# Mutating a nanobody against tRNA-acetylating toxin 3

Target, bacterial tRNA-acetylating toxin 3: MMFTDWHEAAIGKTHNRMNFDCGDADLNQFLQRHARQNHEKGTTKTYVALDNSDVTRIHGFYSVSPASLIYAQVPGAISKGLGRYDVPVFRLGRLAVDKSMQGQGLGAQLLLSAGKRCIQAALQVGGVALLIDAKNKQVCDWYKGFGAVPLNDQPLSLLLSFKTLYAALSASGRL

Starting nanobody, numbered sequentially along the chain: QVQLQESGGGLVQAGGSLRLSCAASGNLRSLGVMGWYRQAPGKEREFVAAIWGGGLTFYADSVKGRFTISRDNAKNTVYLQMNSLKPEDTAVYYCASIDPDYWGQGTQVTVSS

In silico complex, binder last:
């Protein structure tokens, strides 16, 4: 059964960043020290999954920002029908789930939520995919399971097309 | 190019169970959203269930709580466990991939009263 007793919010100062632990020190430090400041500056936007009963408790988070790729880097399945210009994308720079909540489907729900947010932004400014830089093969394989494909020249950098994300949103009733 | 092949259909009495399988073969990169659809005679094809990645599942209201979709990525196979079957579940069941779009040929499920 999937954990669903949460709601999403933009990171704020009342959220308990200090007790969050996803098992990765760099991701923990980002949430603790940088996420809110960067959110306010607009360099990277961070969204948190909050417990419905304790609205200060963070179960997970993701961060997104705009990005651009050289046309030659983009796999043909995604670049088909586009002009030979730089390809607008949104970088999913971070996605993390607290150790206590791992294995309950929250990571996939956050990926879908990031996709929905970026698709909605793309209606105003353009964009065709999420760009994901996986830190290792295990993380890369996890994203490939969702339909992400590697860049032509960087095997741990992946694109998850908005077409795939739209299909998942449609199936879920979350459009 | 990907091919999808369904199996596990058949005739079952109301209240019974069946498990459908959908095996994928060919160039298997990036089968992101996999799902099951069904079409009863004289009706439009309707969504039944979908799975995204290794864990996020979606169900039509008419099957929620009775059907379970699962995926074995090592075997490139998607399953639909159908419990508490009703005569209205009688249909041809199709396996599908979305982006890229591939469809199986379908497997008949018939639920007798």

Every structure and binding outcome here is predicted by computation, and none has been measured.

## W52→L

If the binder's W52 were changed to leucine, would predicted binding to the target suffer? Yes, it would fall below that of the starting design, which remains the running best.

W52, in CDR2, lies against a hydrophobic patch formed by the target's L111, L112, F146, L165 and A168, and hydrogen-bonds to the backbone of F146. With leucine, the binder cannot be placed reliably. Leucine is hydrophobic too, but it is smaller and has no side-chain hydrogen-bond donor, so it probably cannot replace either function.

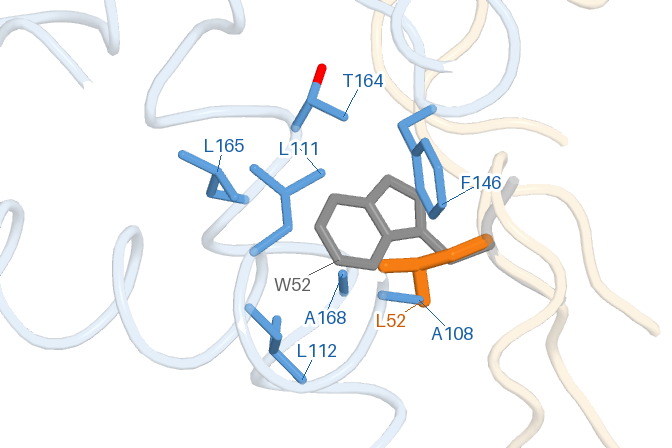
W52→L laid onto the earlier design's pose near target L111, L112, F146 and L165, with the old side chain gray, the new one orange and target residues blue. Dashes in these pictures mark polar contacts in a single prediction; some don't hold up in repeat predictions, and the text doesn't count them.

## G54→D

Is the G54→D variant predicted to bind the target more tightly than the running best? No, binding is essentially unchanged, and the mutation is not kept.

G54, in CDR2, only grazes the target's F146. Aspartate reaches the target's W142, resting against it and forming a hydrogen bond, while the binder's F58 picks up target A168. These additions bring no clear gain, perhaps because the cost of stripping water from a carboxylate offsets them.

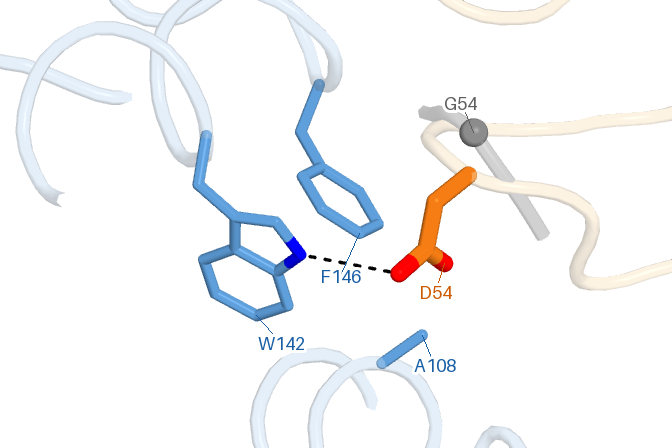
G54→D with target A108, W142 and F146.

## F58→W

In what direction, if any, would F58→W move predicted binding? It stays about where it was, so the starting design is still the running best.

F58, in CDR2, rests on the target's helical residues A171 and S172. Tryptophan keeps both contacts and extends to A168. The short side chains of this helix apparently leave room for a larger ring, but covering more of them earns little.

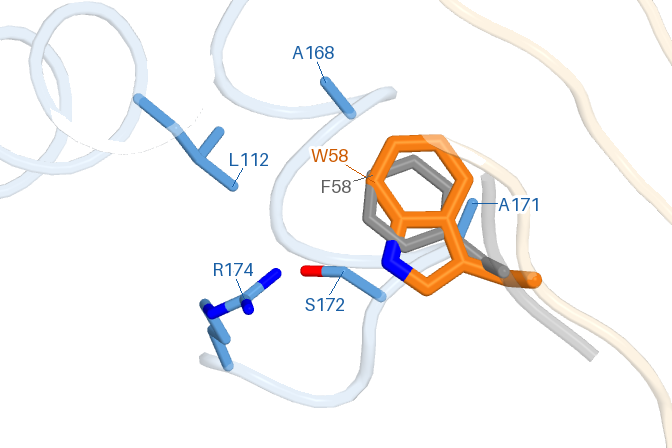
F58→W with target A168, A171 and S172.

## G32→P

Does the G32→P variant enhance predicted binding to the target? Yes, by a large margin, and it becomes the running best.

G32, in CDR1, merely brushes the target's loop around G145, F146 and G147. Proline settles against target G147 and T164. Elsewhere, the binder's W52 gains target L160 and its L56 gains target Q109, although its D99 loses its hydrogen bonds to target S161 and T164. Proline's compact ring may both fill a small gap and stiffen CDR1 in a useful shape, outweighing the lost polar contacts.

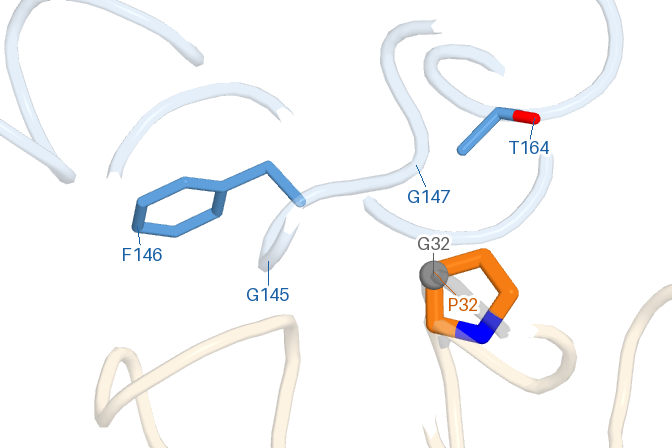
G32→P with target G145, F146, G147 and T164.

## D99→Y

In the computational model, does D99→Y tighten or loosen the complex? It loosens it greatly, and aspartate stays.

In the running best, this CDR3 residue makes only light contact with the target's K163, T164 and A167. Yet tyrosine leaves the complex without a dependable predicted arrangement, a result those slight contacts do not explain. The ring may be too bulky beside the helix, or a negative charge near K163 may matter.

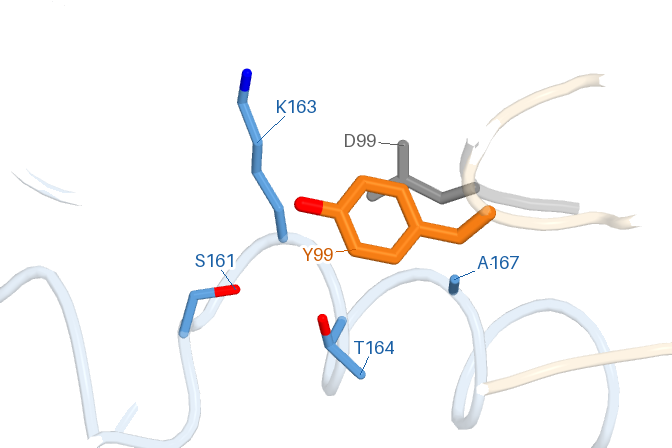
D99→Y laid onto the earlier design's pose, with target S161, K163, T164 and A167.

## P100→Y

How would you characterise the effect of P100→Y on predicted binding? It is favourable: binding improves, and G32→P/P100→Y is the new running best.

P100, in CDR3, has no persistent contact with the target, and tyrosine only just reaches the target's K163. The binder's D99 recovers a hydrogen bond to target T164, while its W52 gives up target L160. An aromatic ring can lie along a lysine's hydrocarbon stem, but so light a touch suggests that part of the benefit is indirect. Removing proline may let the loop position D99 better.

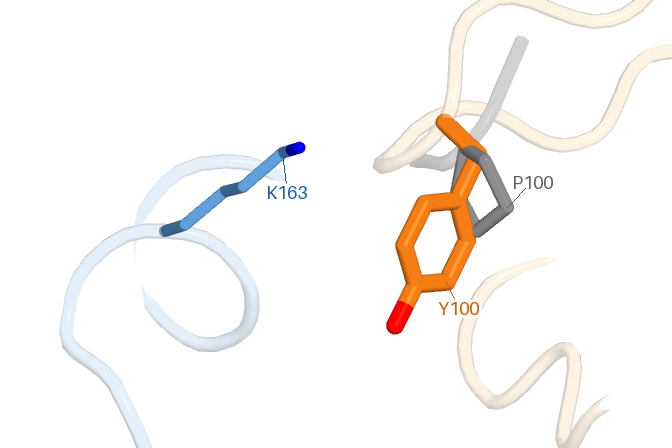
P100→Y with target K163.

## P32→F

If P32→F were made, would predicted binding suffer? Yes, it would, so proline is retained.

The binder's P32 sits against the target's G147 and T164. With phenylalanine, the binder adopts a different pose, in which residue 32 meets target S172 instead. The original site probably has no room for a large ring. Since glycine also does worse than proline, the position seems to favour a side chain that is compact and rigid.

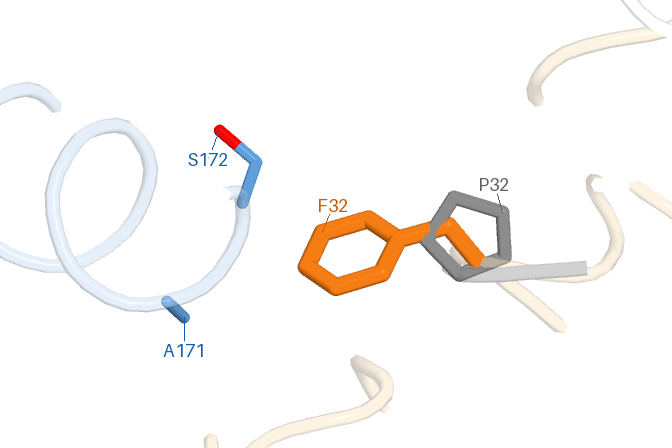
P32→F with the old binder laid onto the new pose, showing target A171 and S172.

## W52→M

Is the W52→M variant predicted to bind more tightly than the running best? No, binding is far weaker, and the mutation is dropped.

The binder's W52 still covers the hydrophobic patch around target L112, F146 and L165 and bonds to the F146 backbone. With methionine, no trustworthy binding mode emerges. A flexible chain can adapt to many pockets, but it offers neither a broad flat face nor an NH group, and this pocket seems to need one or both.

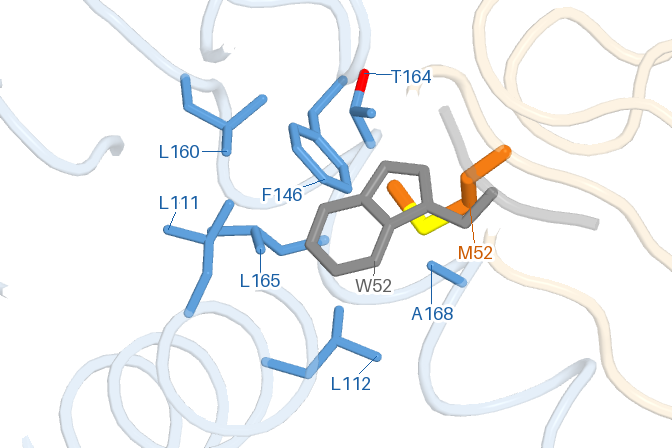
W52→M with target L111, L112, F146, L165 and A168.

## W52→I

Which way, if at all, would W52→I move predicted binding? Sharply downward, leaving the running best as it is.

As with leucine and methionine, the binder's position on the target becomes uncertain. Isoleucine branches close to the backbone and has a short reach. It is unlikely to span the patch from target L111 to A168 as tryptophan does, and its side chain cannot hydrogen-bond to target F146.

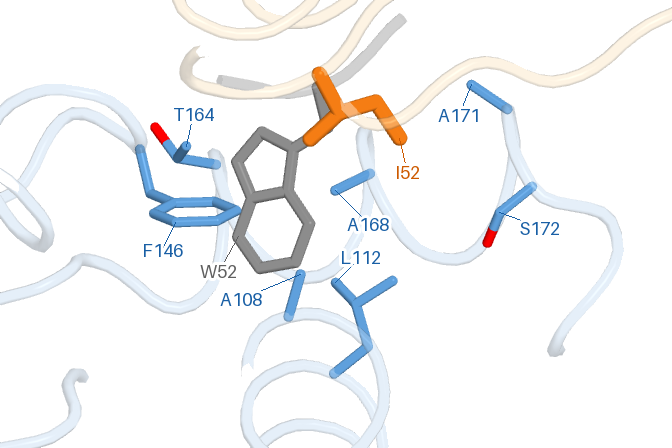
W52→I with target L112, F146, T164 and A168.

## W52→F

Does the W52→F variant enhance predicted binding? No, it reduces binding severely, and tryptophan stays.

Phenylalanine preserves a flat aromatic face for the target's leucines and F146, yet the model again finds no convincing placement for the binder. Aromatic character alone therefore appears insufficient. Phenylalanine lacks both tryptophan's full ring area and the indole NH that presumably bonds to the target backbone, and this comparison cannot separate the two.

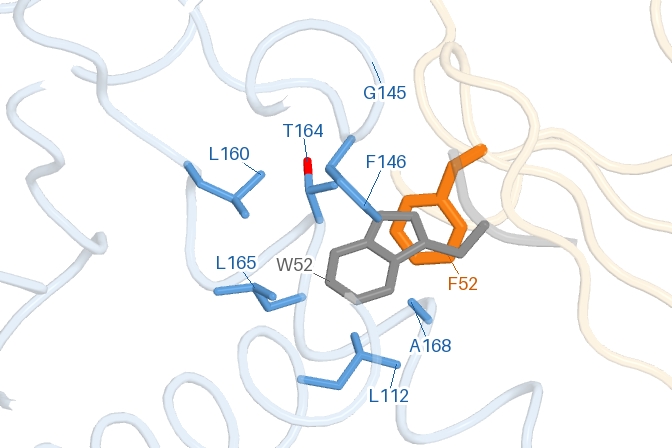
W52→F with target L112, F146, L160, L165 and A168.

## G55→I

In the model, does G55→I tighten or loosen the complex with the target? It tightens it, making G32→P/G55→I/P100→Y the running best.

G55, in CDR2, makes no lasting contact with the target. Isoleucine nestles against the target's A108, W142 and F146, all in helices. The likely benefit is burial of nonpolar surface next to the patch that the binder's W52 occupies. Aspartate at neighbouring position 54 also reached W142 but gained nothing overall, which hints that this area rewards hydrophobic contact more.

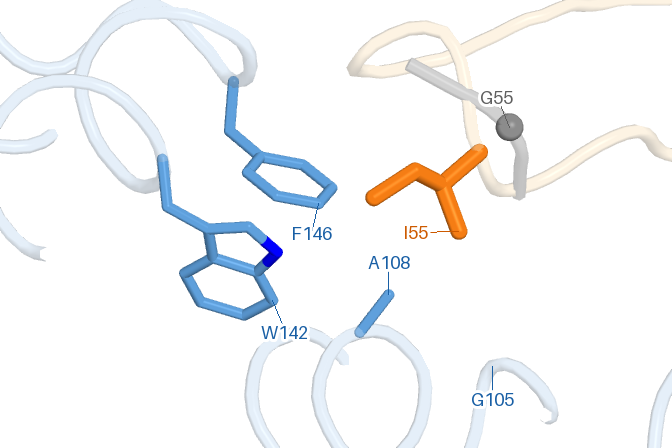
G55→I with target G105, A108, W142 and F146.

## W52→I with I55 present

With I55 now in the binder, what is the effect of W52→I on predicted binding? It is strongly unfavourable, and the running best is unchanged.

This time the model does place the binder. I52 touches the target's F146 and A168, but tryptophan's contacts with L111, L112 and L165 are gone, along with the backbone hydrogen bond. The binder's framework residue F47 also loses target A171, and its F58 loses target L112 and A171. W52 thus appears to seat its neighbours too, a role that I55 does not take over.

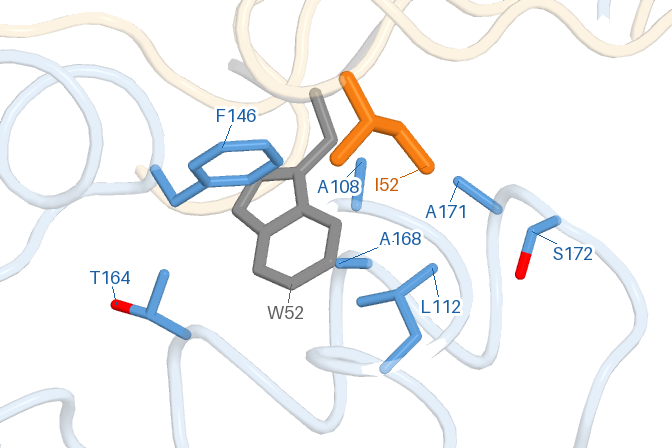
W52→I with target L112, F146, A168 and A171.

## F58→I

If F58→I were made, would predicted binding suffer? Yes, it would weaken, so phenylalanine remains.

In the running best, the binder's F58 contacts the target's L112 as well as A171 and S172. Isoleucine keeps A171 and S172 but falls short of L112. The binder's L56 also loses target M2, and its Y100 loses target K163. Given that tryptophan was tolerated earlier, this position probably needs the reach and breadth of an aromatic ring.

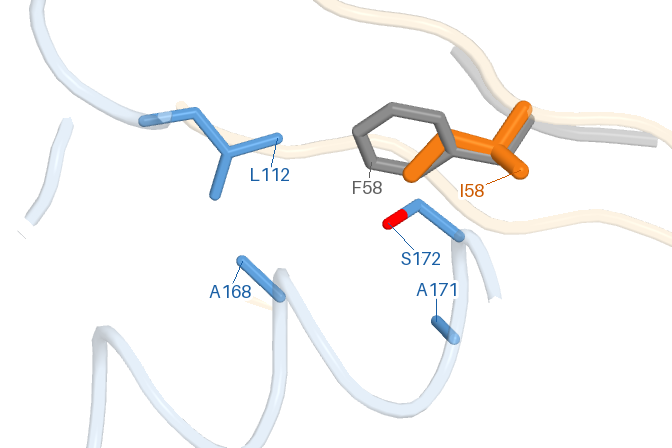
F58→I with target L112, A168, A171 and S172.

## L56→S

Is the L56→S variant expected to bind more tightly than the running best? No, binding is weaker, and leucine is kept.

L56, in CDR2, lies against the target's M2, A108, Q109 and L112. Serine makes only glancing contact with target A108 and F146. In addition, the binder's P32 loses target F146 and its I55 loses target W142. A short polar side chain presumably leaves this largely nonpolar surface uncovered and gives the adjacent residues less support.

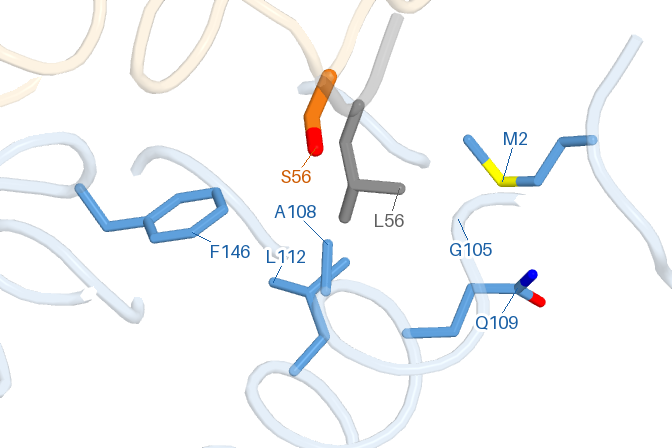
L56→S with target M2, A108, Q109, L112 and F146.

## G53→F

In what direction, if any, would G53→F move predicted binding? Steeply downward, so the mutation is not carried forward.

G53, in CDR2, skims the target's G145 and F146. With phenylalanine, the model cannot settle on a credible complex. The loop probably passes too close to the target here to admit a ring, or it relies on a backbone shape that glycine allows. Unlike G55, this glycine does not seem to mark empty space.

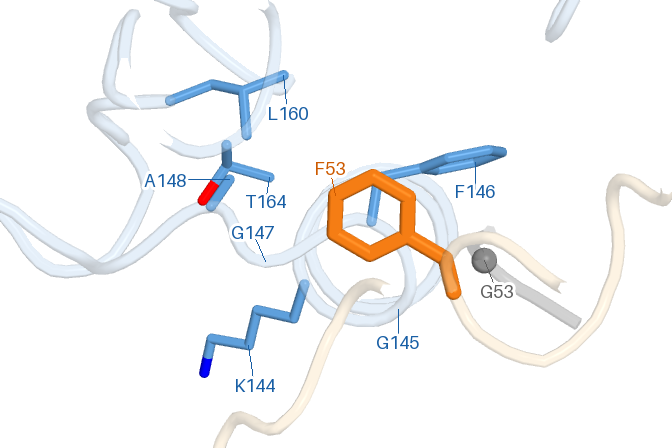
G53→F laid onto the earlier design's pose, with target K144, G145, F146 and G147.

## V33→Y

Does the V33→Y variant enhance predicted binding to the target? No, it reduces binding greatly, and valine stays.

V33, in CDR1, fits against the target's A167 and A168. Tyrosine shifts the contact along the helix to A168 and A171, and the binder's Y100 loses target K163. These modest changes do not fully account for so large a drop. One possibility is that the alanines let the helix approach closely, and a long side chain pushes the partners apart.

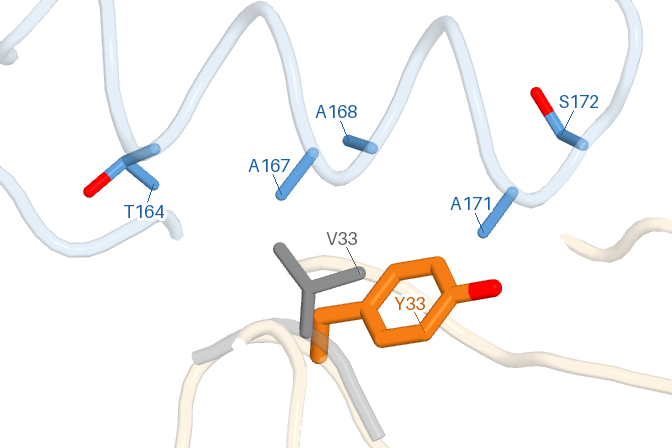
V33→Y with target T164, A167, A168 and A171.

## What this target wants from a binder

The best design overall is G32→P/G55→I/P100→Y. It is predicted to bind far better than the starting nanobody, and its interface is modelled with confidence.

Final sequence: QVQLQESGGGLVQAGGSLRLSCAASGNLRSLPVMGWYRQAPGKEREFVAAIWGGILTFYADSVKGRFTISRDNAKNTVYLQMNSLKPEDTAVYYCASIDYDYWGQGTQVTVSS

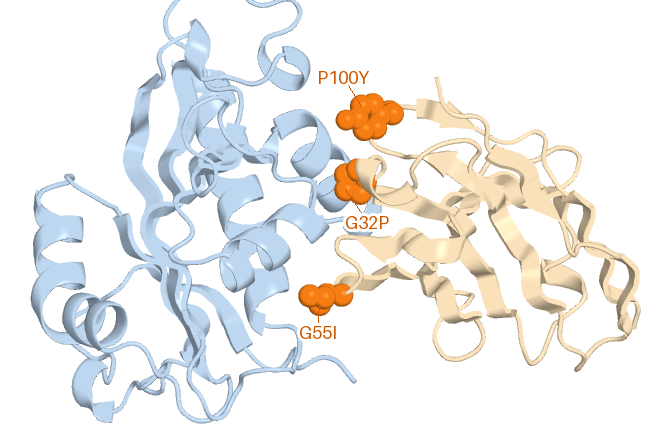
The whole final complex, with the target pale blue, the binder pale orange and the side chains that differ from the start as orange spheres.

The predictions favour a hydrophobic interface centred on the binder's W52, which covers target L111, L112, F146, L165 and A168 and hydrogen-bonds to the F146 backbone. Around it, they favour isoleucine at 55 against target A108, W142 and F146, leucine at 56 against target M2, A108, Q109 and L112, and an aromatic ring at 58 against target L112, A171 and S172. The binder's F47 and I98 add contacts with target A171 and A167, respectively, though neither was varied.

Where the fit appears close, the predictions favour small binder residues: proline at 32, valine at 33 and glycine at 53. At the polar edge formed by target K163 and T164, they favour aspartate at 99 with tyrosine at 100.

The changes to avoid, on these predictions, are replacing W52 with a smaller hydrophobic residue, trimming L56 to serine or F58 to isoleucine, and putting bulky rings at 32, 33, 53 or 99. Extra contacts alone, as with aspartate at 54 or tryptophan at 58, bring no clear predicted gain.